# Fitting a minibinder to a nucleotidyltransferase domain

The surface this binder covers combines hydrophobic helices, strands bearing acidic side chains, and neighbouring loops. It belongs to a polymerase beta nucleotidyltransferase domain-containing protein, which the 69-residue minibinder meets mainly through its second and third helices. All structures and binding effects here are computed, not measured.

Target sequence: MAIDLGGGSSQYLQEELERISGIIIKNCRPEKIILFGSLAGGRAKEYSDLDLVVVMKTDMRFMDRLLFLARLTKPQVGVDFLVYTPEEFRQMMEDGNLFLKEEVVKKGVVLYDSGAAGIHGLA

Starting binder: NKEEILEKLKELLDRYEEKIEKSPEKDSFENRFILRQVRKLIKRHEIYGDFQEDPMKEYIEYLENFLKQ

This is the structural model for those sequences.
Amino acid sequence: MAIDLGGGSSQYLQEELERISGIIIKNCRPEKIILFGSLAGGRAKEYSDLDLVVVMKTDMRFMDRLLFLARLTKPQVGVDFLVYTPEEFRQMMEDGNLFLKEEVVKKGVVLYDSGAAGIHGLA
Amino acid sequence: NKEEILEKLKELLDRYEEKIEKSPEKDSFENRFILRQVRKLIKRHEIYGDFQEDPMKEYIEYLENFLKQ
Repeated sequence: MAIDLGGGSSQYLQEELERISGIIIKNCRPEKIILFGSLAGGRAKEYSDLDLVVVMKTDMRFMDRLLFLARLTKPQVGVDFLVYTPEEFRQMMEDGNLFLKEEVVKKGVVLYDSGAAGIHGLA
Repeated sequence: NKEEILEKLKELLDRYEEKIEKSPEKDSFENRFILRQVRKLIKRHEIYGDFQEDPMKEYIEYLENFLKQ
């Protein structure tokens, strides 16, 4: 697709982000979804990736989680999924993981937080 | 041993990308998705020094199995 990079490009990525996030929320009941990377910084381009951290309970191995989400959501754009359990996310933050602290938490945009919907994170 | 794991991963990734480029039937969304994820893992390590041994070993195993086929 050869489309002008202006608002049209950003709107397409926004719609895809909403579609993917909705599918994940409905099917996986995540604790959190955080957008990071270039789109979180407001510099979306036609070829920009969707960079998502998903915090959810799972018994899958790290790579299997990413493939599961890719198959579930069938992204129409480049996507980077990082899936951590709540325990893993907490531990990485306590350990001072620089990527998570600087790129994801500090600069990212929280798209969904089950705790923000009510008491104990459920509505 | 971290240097060996990282070098192995990079070597396998180069071969993985080459195989996808040379085999149209292997140029799929899922295969491109894995290529992208491994690149980003390596880049995060280079920028932040974040060495995640278990994810890297999982990718090594996956890429080795893919290349056997």

Each trial modifies the parent sequence, the best design so far, and only improvements carry forward. Residues are the binder's unless assigned to the target.

## Trial 1

In helix 2, Glu30 forms a salt bridge with target Arg71, and Phe33 sits among target Leu66, Leu67, Ala70, Val79 and Phe81. What do Glu30→Phe and Phe33→Tyr do?

Prediction: They are expected to reduce affinity. Phe30 rests against target Leu67 and Arg71, while Tyr33 hydrogen-bonds to the target's Leu66 backbone. Neither contact seems to repay losing a charge pair and placing a hydroxyl in hydrophobic surroundings.

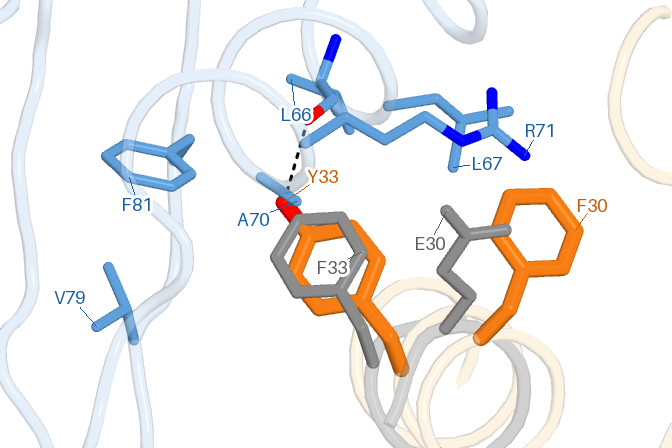
Glu30→Phe and Phe33→Tyr, old side chains gray and new orange, with target residues including Leu66 and Arg71 in blue. Throughout, dashed lines are the polar contacts of just the one model drawn; some don't hold up in repeat predictions, and the text doesn't count them.

## Trial 2

Arg36 in helix 2 pairs with target Asp49, and Tyr59 in helix 3 touches target Met63. How do Arg36→Glu and Tyr59→Lys fare?

Prediction: Reduced affinity is expected. Lys59 lies against target Phe62 and Met63, but Glu36 has no stable partner, probably because the target's aspartate repels it.

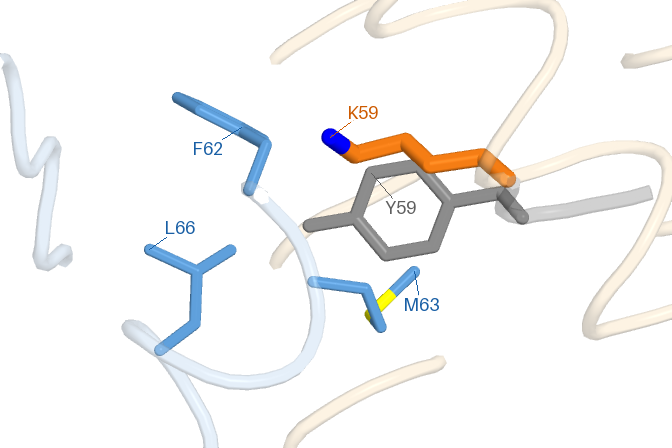
Tyr59→Lys beside target Phe62, Met63 and Leu66.

## Trial 3

Tyr48 in helix 2 covers target Leu98 and Phe99 and hydrogen-bonds to target Glu103. Pro55 in helix 3 touches target Phe62. What follows from Tyr48→Gln and Pro55→Val?

Prediction: The pair is expected to reduce affinity. Val55 preserves proline's contact, whereas Gln48 retains only target Phe99, suggesting that tyrosine's ring and hydroxyl are missed.

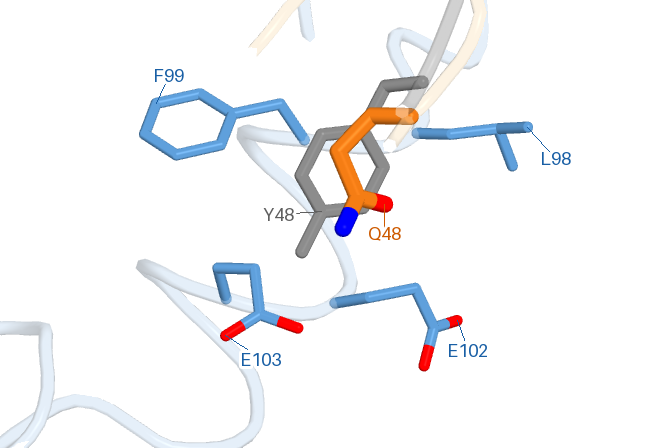
Tyr48→Gln with target Leu98, Phe99 and Glu103.

## Trial 4

Phe33 occupies its hydrophobic patch, and Glu61 in helix 3 pairs with target Arg61. What about Phe33→Tyr with Glu61→Lys?

Prediction: Affinity is expected to fall. Tyr33 hydrogen-bonds to the target's Phe81 backbone but packs less widely, and Lys61 loses the salt bridge. Poorer packing or repulsion between positive charges could be responsible.

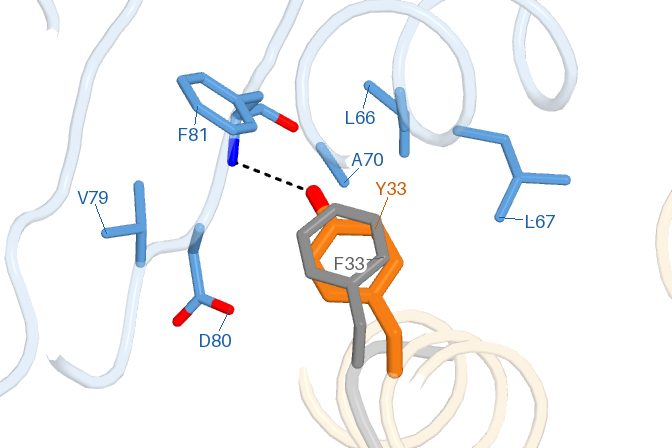
Phe33→Tyr among target Leu66, Ala70 and Phe81.

## Trial 5

Next to Phe33 and its patch, Ile34 contacts target Met63 and Leu67. What happens with the bulkier Phe33→Trp and Ile34→Tyr?

Prediction: A large reduction in affinity is expected. Both rings still find hydrophobic partners, but polar contacts rearrange, and Arg44 loses its salt bridge to target Asp80. The added bulk may shift helix 2.

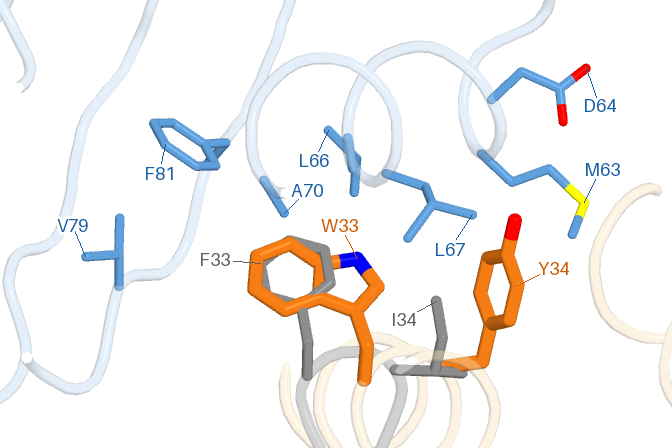
Phe33→Trp and Ile34→Tyr with target Met63, Leu67 and Phe81.

## Trial 6

Ile42 in helix 2 has no lasting target contact. Glu58 in helix 3 pairs with target Arg61 and hydrogen-bonds to the backbone of target Phe62 and Met63. How do Ile42→Leu and Glu58→Gln compare?

Prediction: They are expected to enhance affinity, and both enter the parent sequence. Gln58 gives up the salt bridge but packs against target Met63, keeping that backbone bond. Gln37 gains a hydrogen bond to target Asp80. Leu42 stays off the interface, so any contribution may come through the binder's fold.

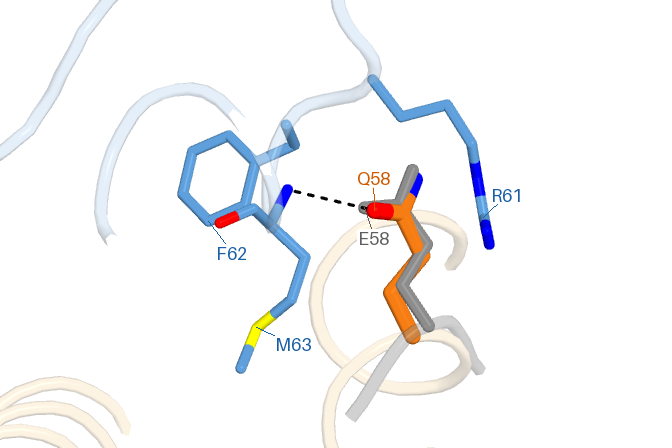
Glu58→Gln beside target Arg61, Phe62 and Met63.

## Trial 7

Pro55 meets target Phe62, while Gln58 bonds to the target's Met63 backbone. What comes of Pro55→Phe and Gln58→Tyr?

Prediction: Expected affinity drops sharply. The binder cannot be placed reliably, so its new contacts are unknown. Two large rings may crowd this close approach to the target.

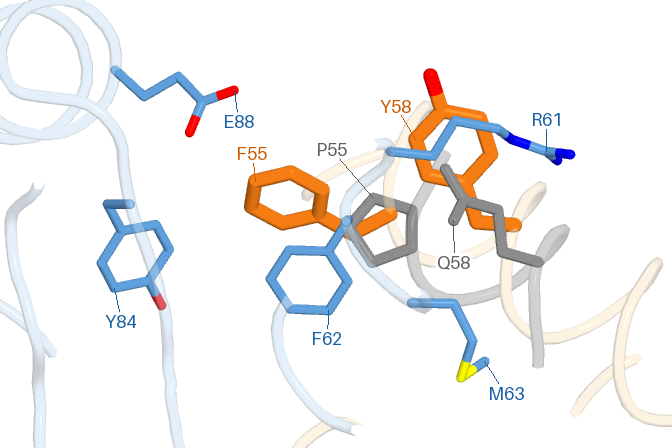
Pro55→Phe and Gln58→Tyr with target Arg61, Phe62 and Met63.

## Trial 8

In helix 2, Gln37 hydrogen-bonds to target Asp80 and the target's Phe81 backbone, and Lys40 bridges target Asp49 and Asp51. What do Gln37→Lys and Lys40→Leu bring?

Prediction: They are expected to reduce affinity greatly. No dependable bound arrangement emerges. Plausibly, lysine cannot reproduce the amide's hydrogen bonds, and leucine offers the acids no charge.

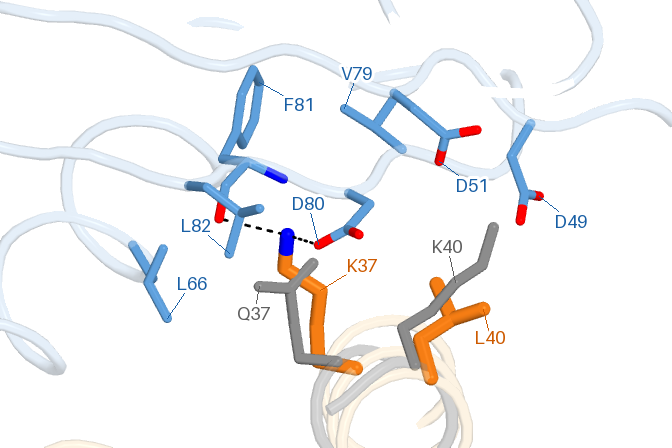
Gln37→Lys and Lys40→Leu with target Asp49, Asp51, Asp80 and Phe81.

## Trial 9

Loop residue Asp50 hydrogen-bonds to target Asn97 and touches target Phe99, while Gln58 lies against target Arg61 and Met63. How do Asp50→Asn and Gln58→Glu fare?

Prediction: Lower affinity is expected. Glu58 recovers its salt bridge, and Asn50 keeps the hydrogen bond but leaves target Phe99. The restored charge pair apparently does not outweigh the other changes.

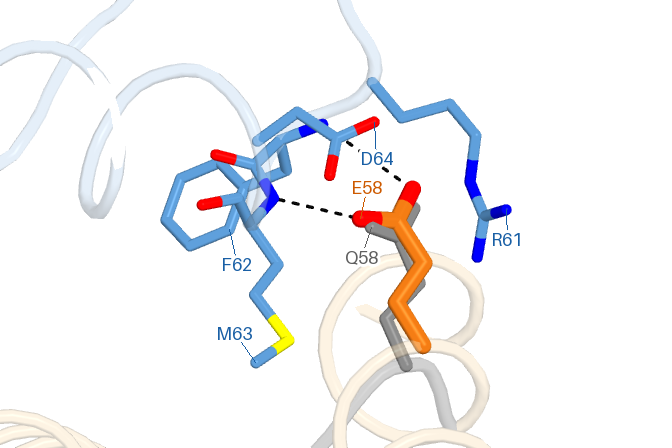
Gln58→Glu beside target Arg61, Phe62 and Met63.

## Trial 10

Phe33 contacts target Leu66, Ala70, Val79 and Phe81, and Arg36 pairs with target Asp49. What follows from Phe33→Trp and Arg36→Asp?

Prediction: Affinity is expected to fall steeply. Trp33 loses target Leu66 and Val79, Asp36 disengages, and Gln37 loses its hydrogen bonds to the target. Bulk and charge repulsion may together unseat the helix.

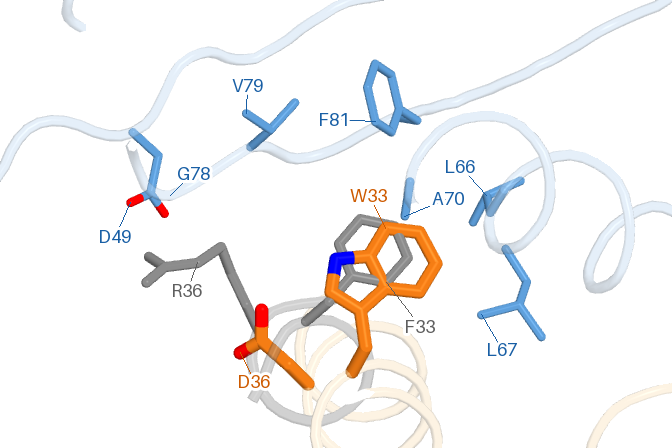
Phe33→Trp and Arg36→Asp with target Asp49, Val79 and Phe81.

## Trial 11

Asp50 bonds to target Asn97, and Glu61 pairs with target Arg61. What if Asp50→Asn and Glu61→Leu remove both charges?

Prediction: This is expected to reduce affinity. Asn50 only grazes target Asn97, Leu98 and Phe99, and Leu61 has no steady partner. Either lost polar interaction could matter.

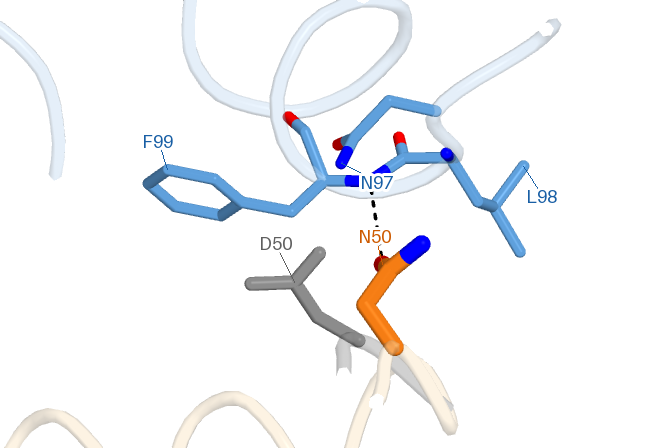
Asp50→Asn near target Asn97, Leu98 and Phe99.

## Trial 12

Arg44 in helix 2 pairs with target Asp80 and lies along target Leu82 and Phe99. Tyr62 in helix 3 touches target Met63. What do Arg44→Ile and Tyr62→Met do?

Prediction: The expected result is reduced affinity. Met62 maintains its contact, but Ile44 reaches only target Phe99, so losing arginine's length and charge is the likelier cause.

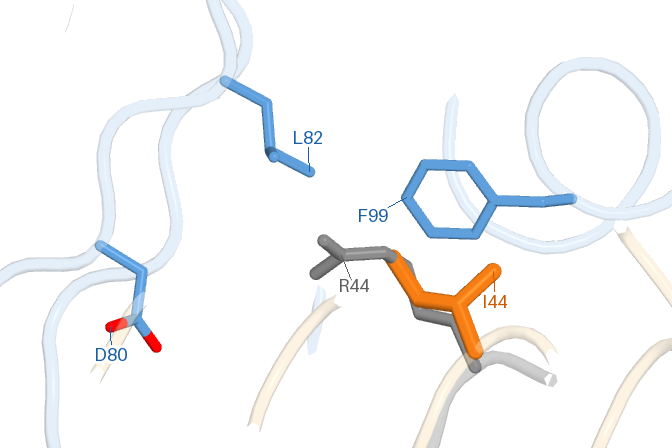
Arg44→Ile with target Asp80, Leu82 and Phe99.

## Trial 13

Phe33 rests on its hydrophobic patch, and Pro55 on target Phe62. How do the charged substitutions Phe33→Arg and Pro55→Glu compare?

Prediction: They are expected to lower affinity. Glu55 still meets target Phe62, but Arg33 retains only target Ala70. The patch probably suits a nonpolar ring better than a charge.

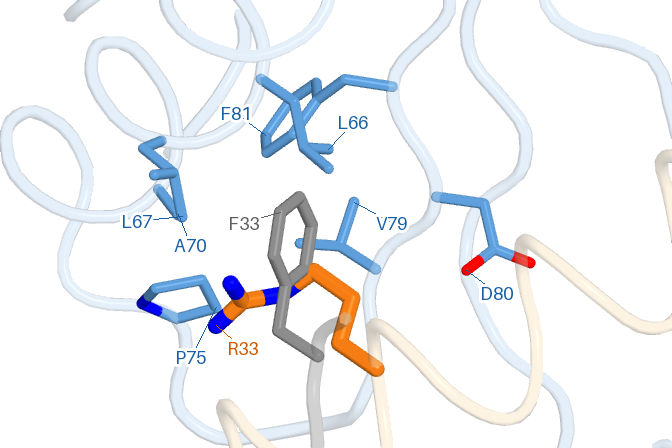
Phe33→Arg among target Leu66, Ala70, Val79 and Phe81.

## Trial 14

Loop residue Gln52 brushes target Tyr84 and Met92, while Tyr59 covers target Phe62 and Met63. What about Gln52→Asn and Tyr59→Val?

Prediction: Expected affinity is essentially unchanged. Asn52 skims target Met92, and Val59 keeps target Met63. Gln58 now touches target Phe62, perhaps compensating for the missing ring.

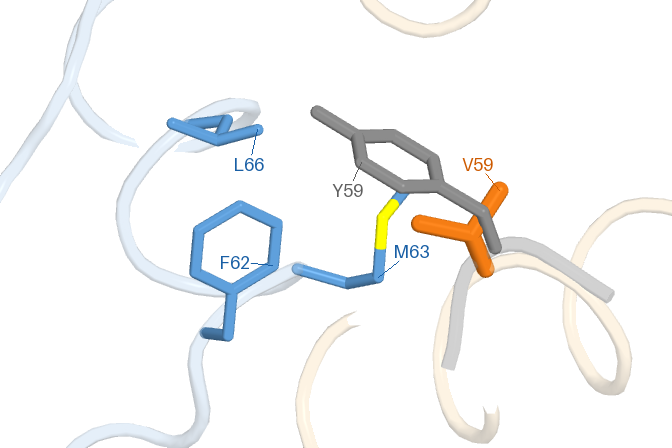
Tyr59→Val beside target Phe62, Met63 and Leu66.

## Trial 15

Asp50 engages target Asn97 and Phe99, and Glu61 engages target Arg61. What comes of Asp50→Glu and Glu61→Gln?

Prediction: Affinity is expected to stay about level. Glu50 keeps the hydrogen bond to target Asn97, while Gln61 loses the salt bridge. That bridge therefore looks dispensable, and the asparagine results in trials 9 and 11 hint that an acid at position 50 matters more.

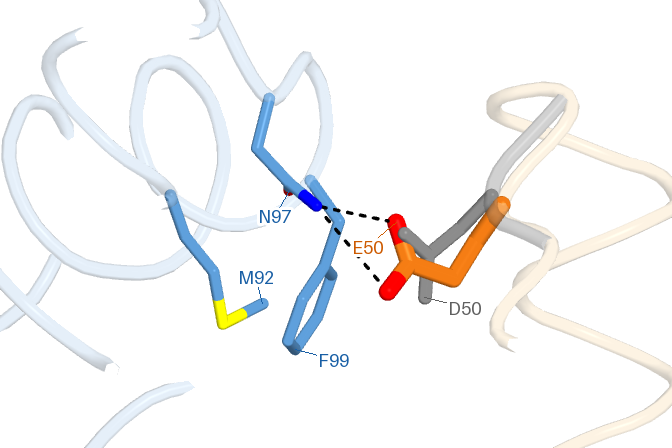
Asp50→Glu near target Met92, Asn97 and Phe99.

## Trial 16

Glu30 touches target Leu67 and pairs with target Arg71, beside the patch under Phe33. What happens with Glu30→Pro and Phe33→Lys?

Prediction: A reduction in affinity is expected. Pro30 keeps only target Leu67, and Lys33 exchanges packing for a hydrogen bond to the target's Val79 backbone. This seems a poor return for a ring and a salt bridge.

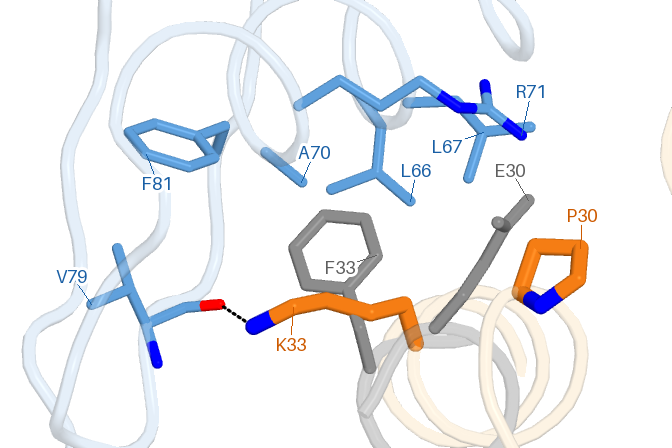
Glu30→Pro and Phe33→Lys with target Leu67, Arg71 and Val79.

## Trial 17

In helix 2, Phe29 leans on target Ala70 and Pro75, while Leu41 has no stable target contact. How do Phe29→His and Leu41→Met fare?

Prediction: Enhanced affinity is expected, and both join the parent sequence. His29 makes no lasting contact, but Met41 reaches target Phe62. Methionine's longer, flexible chain may fill a gap, although neither substitution is tried alone.

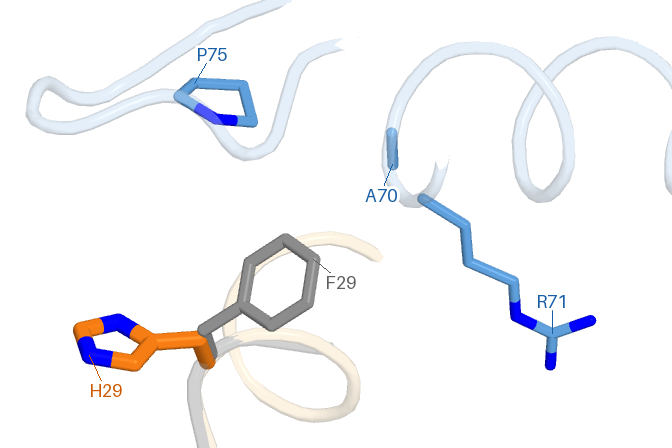
Phe29→His near target Ala70, Arg71 and Pro75.

## Trial 18

Glu30 meets target Leu67 and Arg71. Gln52 now hydrogen-bonds to target Tyr84 and touches target Met92. What do Glu30→Asp and Gln52→Tyr bring?

Prediction: They are expected to reduce affinity severely. Asp30 keeps the salt bridge but loses target Leu67. Tyr52 only grazes target Asn97 and Phe99, and Asp50 shifts its hydrogen bond to the target's Leu98 backbone, suggesting a disturbed binder loop.

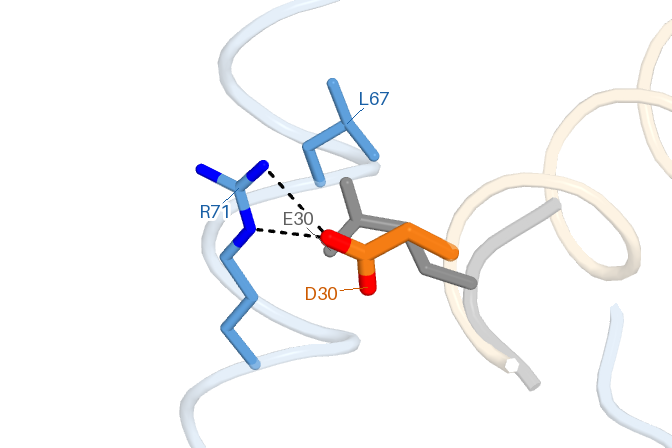
Glu30→Asp beside target Leu67 and Arg71.

## What this target wants

The best design comes from trial 17 and carries Phe29→His, Leu41→Met, Ile42→Leu and Glu58→Gln. Its interface is confidently modelled, and its expected affinity exceeds that of the starting binder.

Final binder: NKEEILEKLKELLDRYEEKIEKSPEKDSHENRFILRQVRKMLKRHEIYGDFQEDPMKQYIEYLENFLKQ

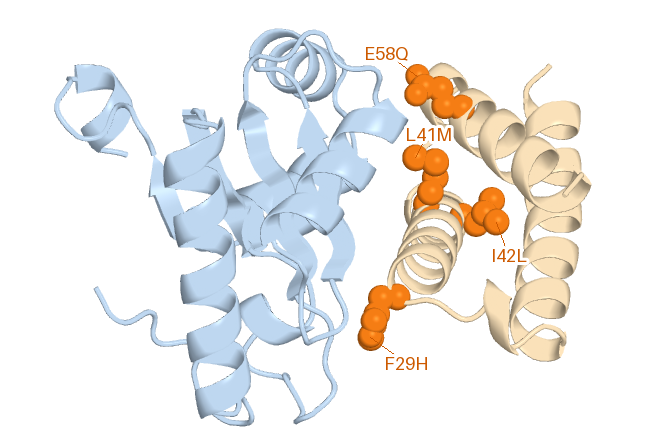
The final complex, target pale blue and binder pale orange, with substituted side chains as orange spheres.

Because substitutions come in pairs, preferences at single positions are inferences. Along helix 2, the predictions favor Phe33 and Ile34 on the hydrophobic patch, Gln37 bonding to the target's strand, and positive Arg36, Lys40 and Arg44 facing target Asp49, Asp51 and Asp80. Glu30 and Tyr48 flank these, each combining packing with a polar contact.

In the loop, they favor an acid at position 50 and an amide at 52. Around target Phe62 and Met63, they favor flexible Met41, compact Pro55 and backbone-bonding Gln58, while the ring at 59 and the charge at 61 appear less important. They argue against polar or larger replacements for Phe33, acids at 36, stripping the charge from 40 or 44, and large rings at 34, 52, 55 or 58.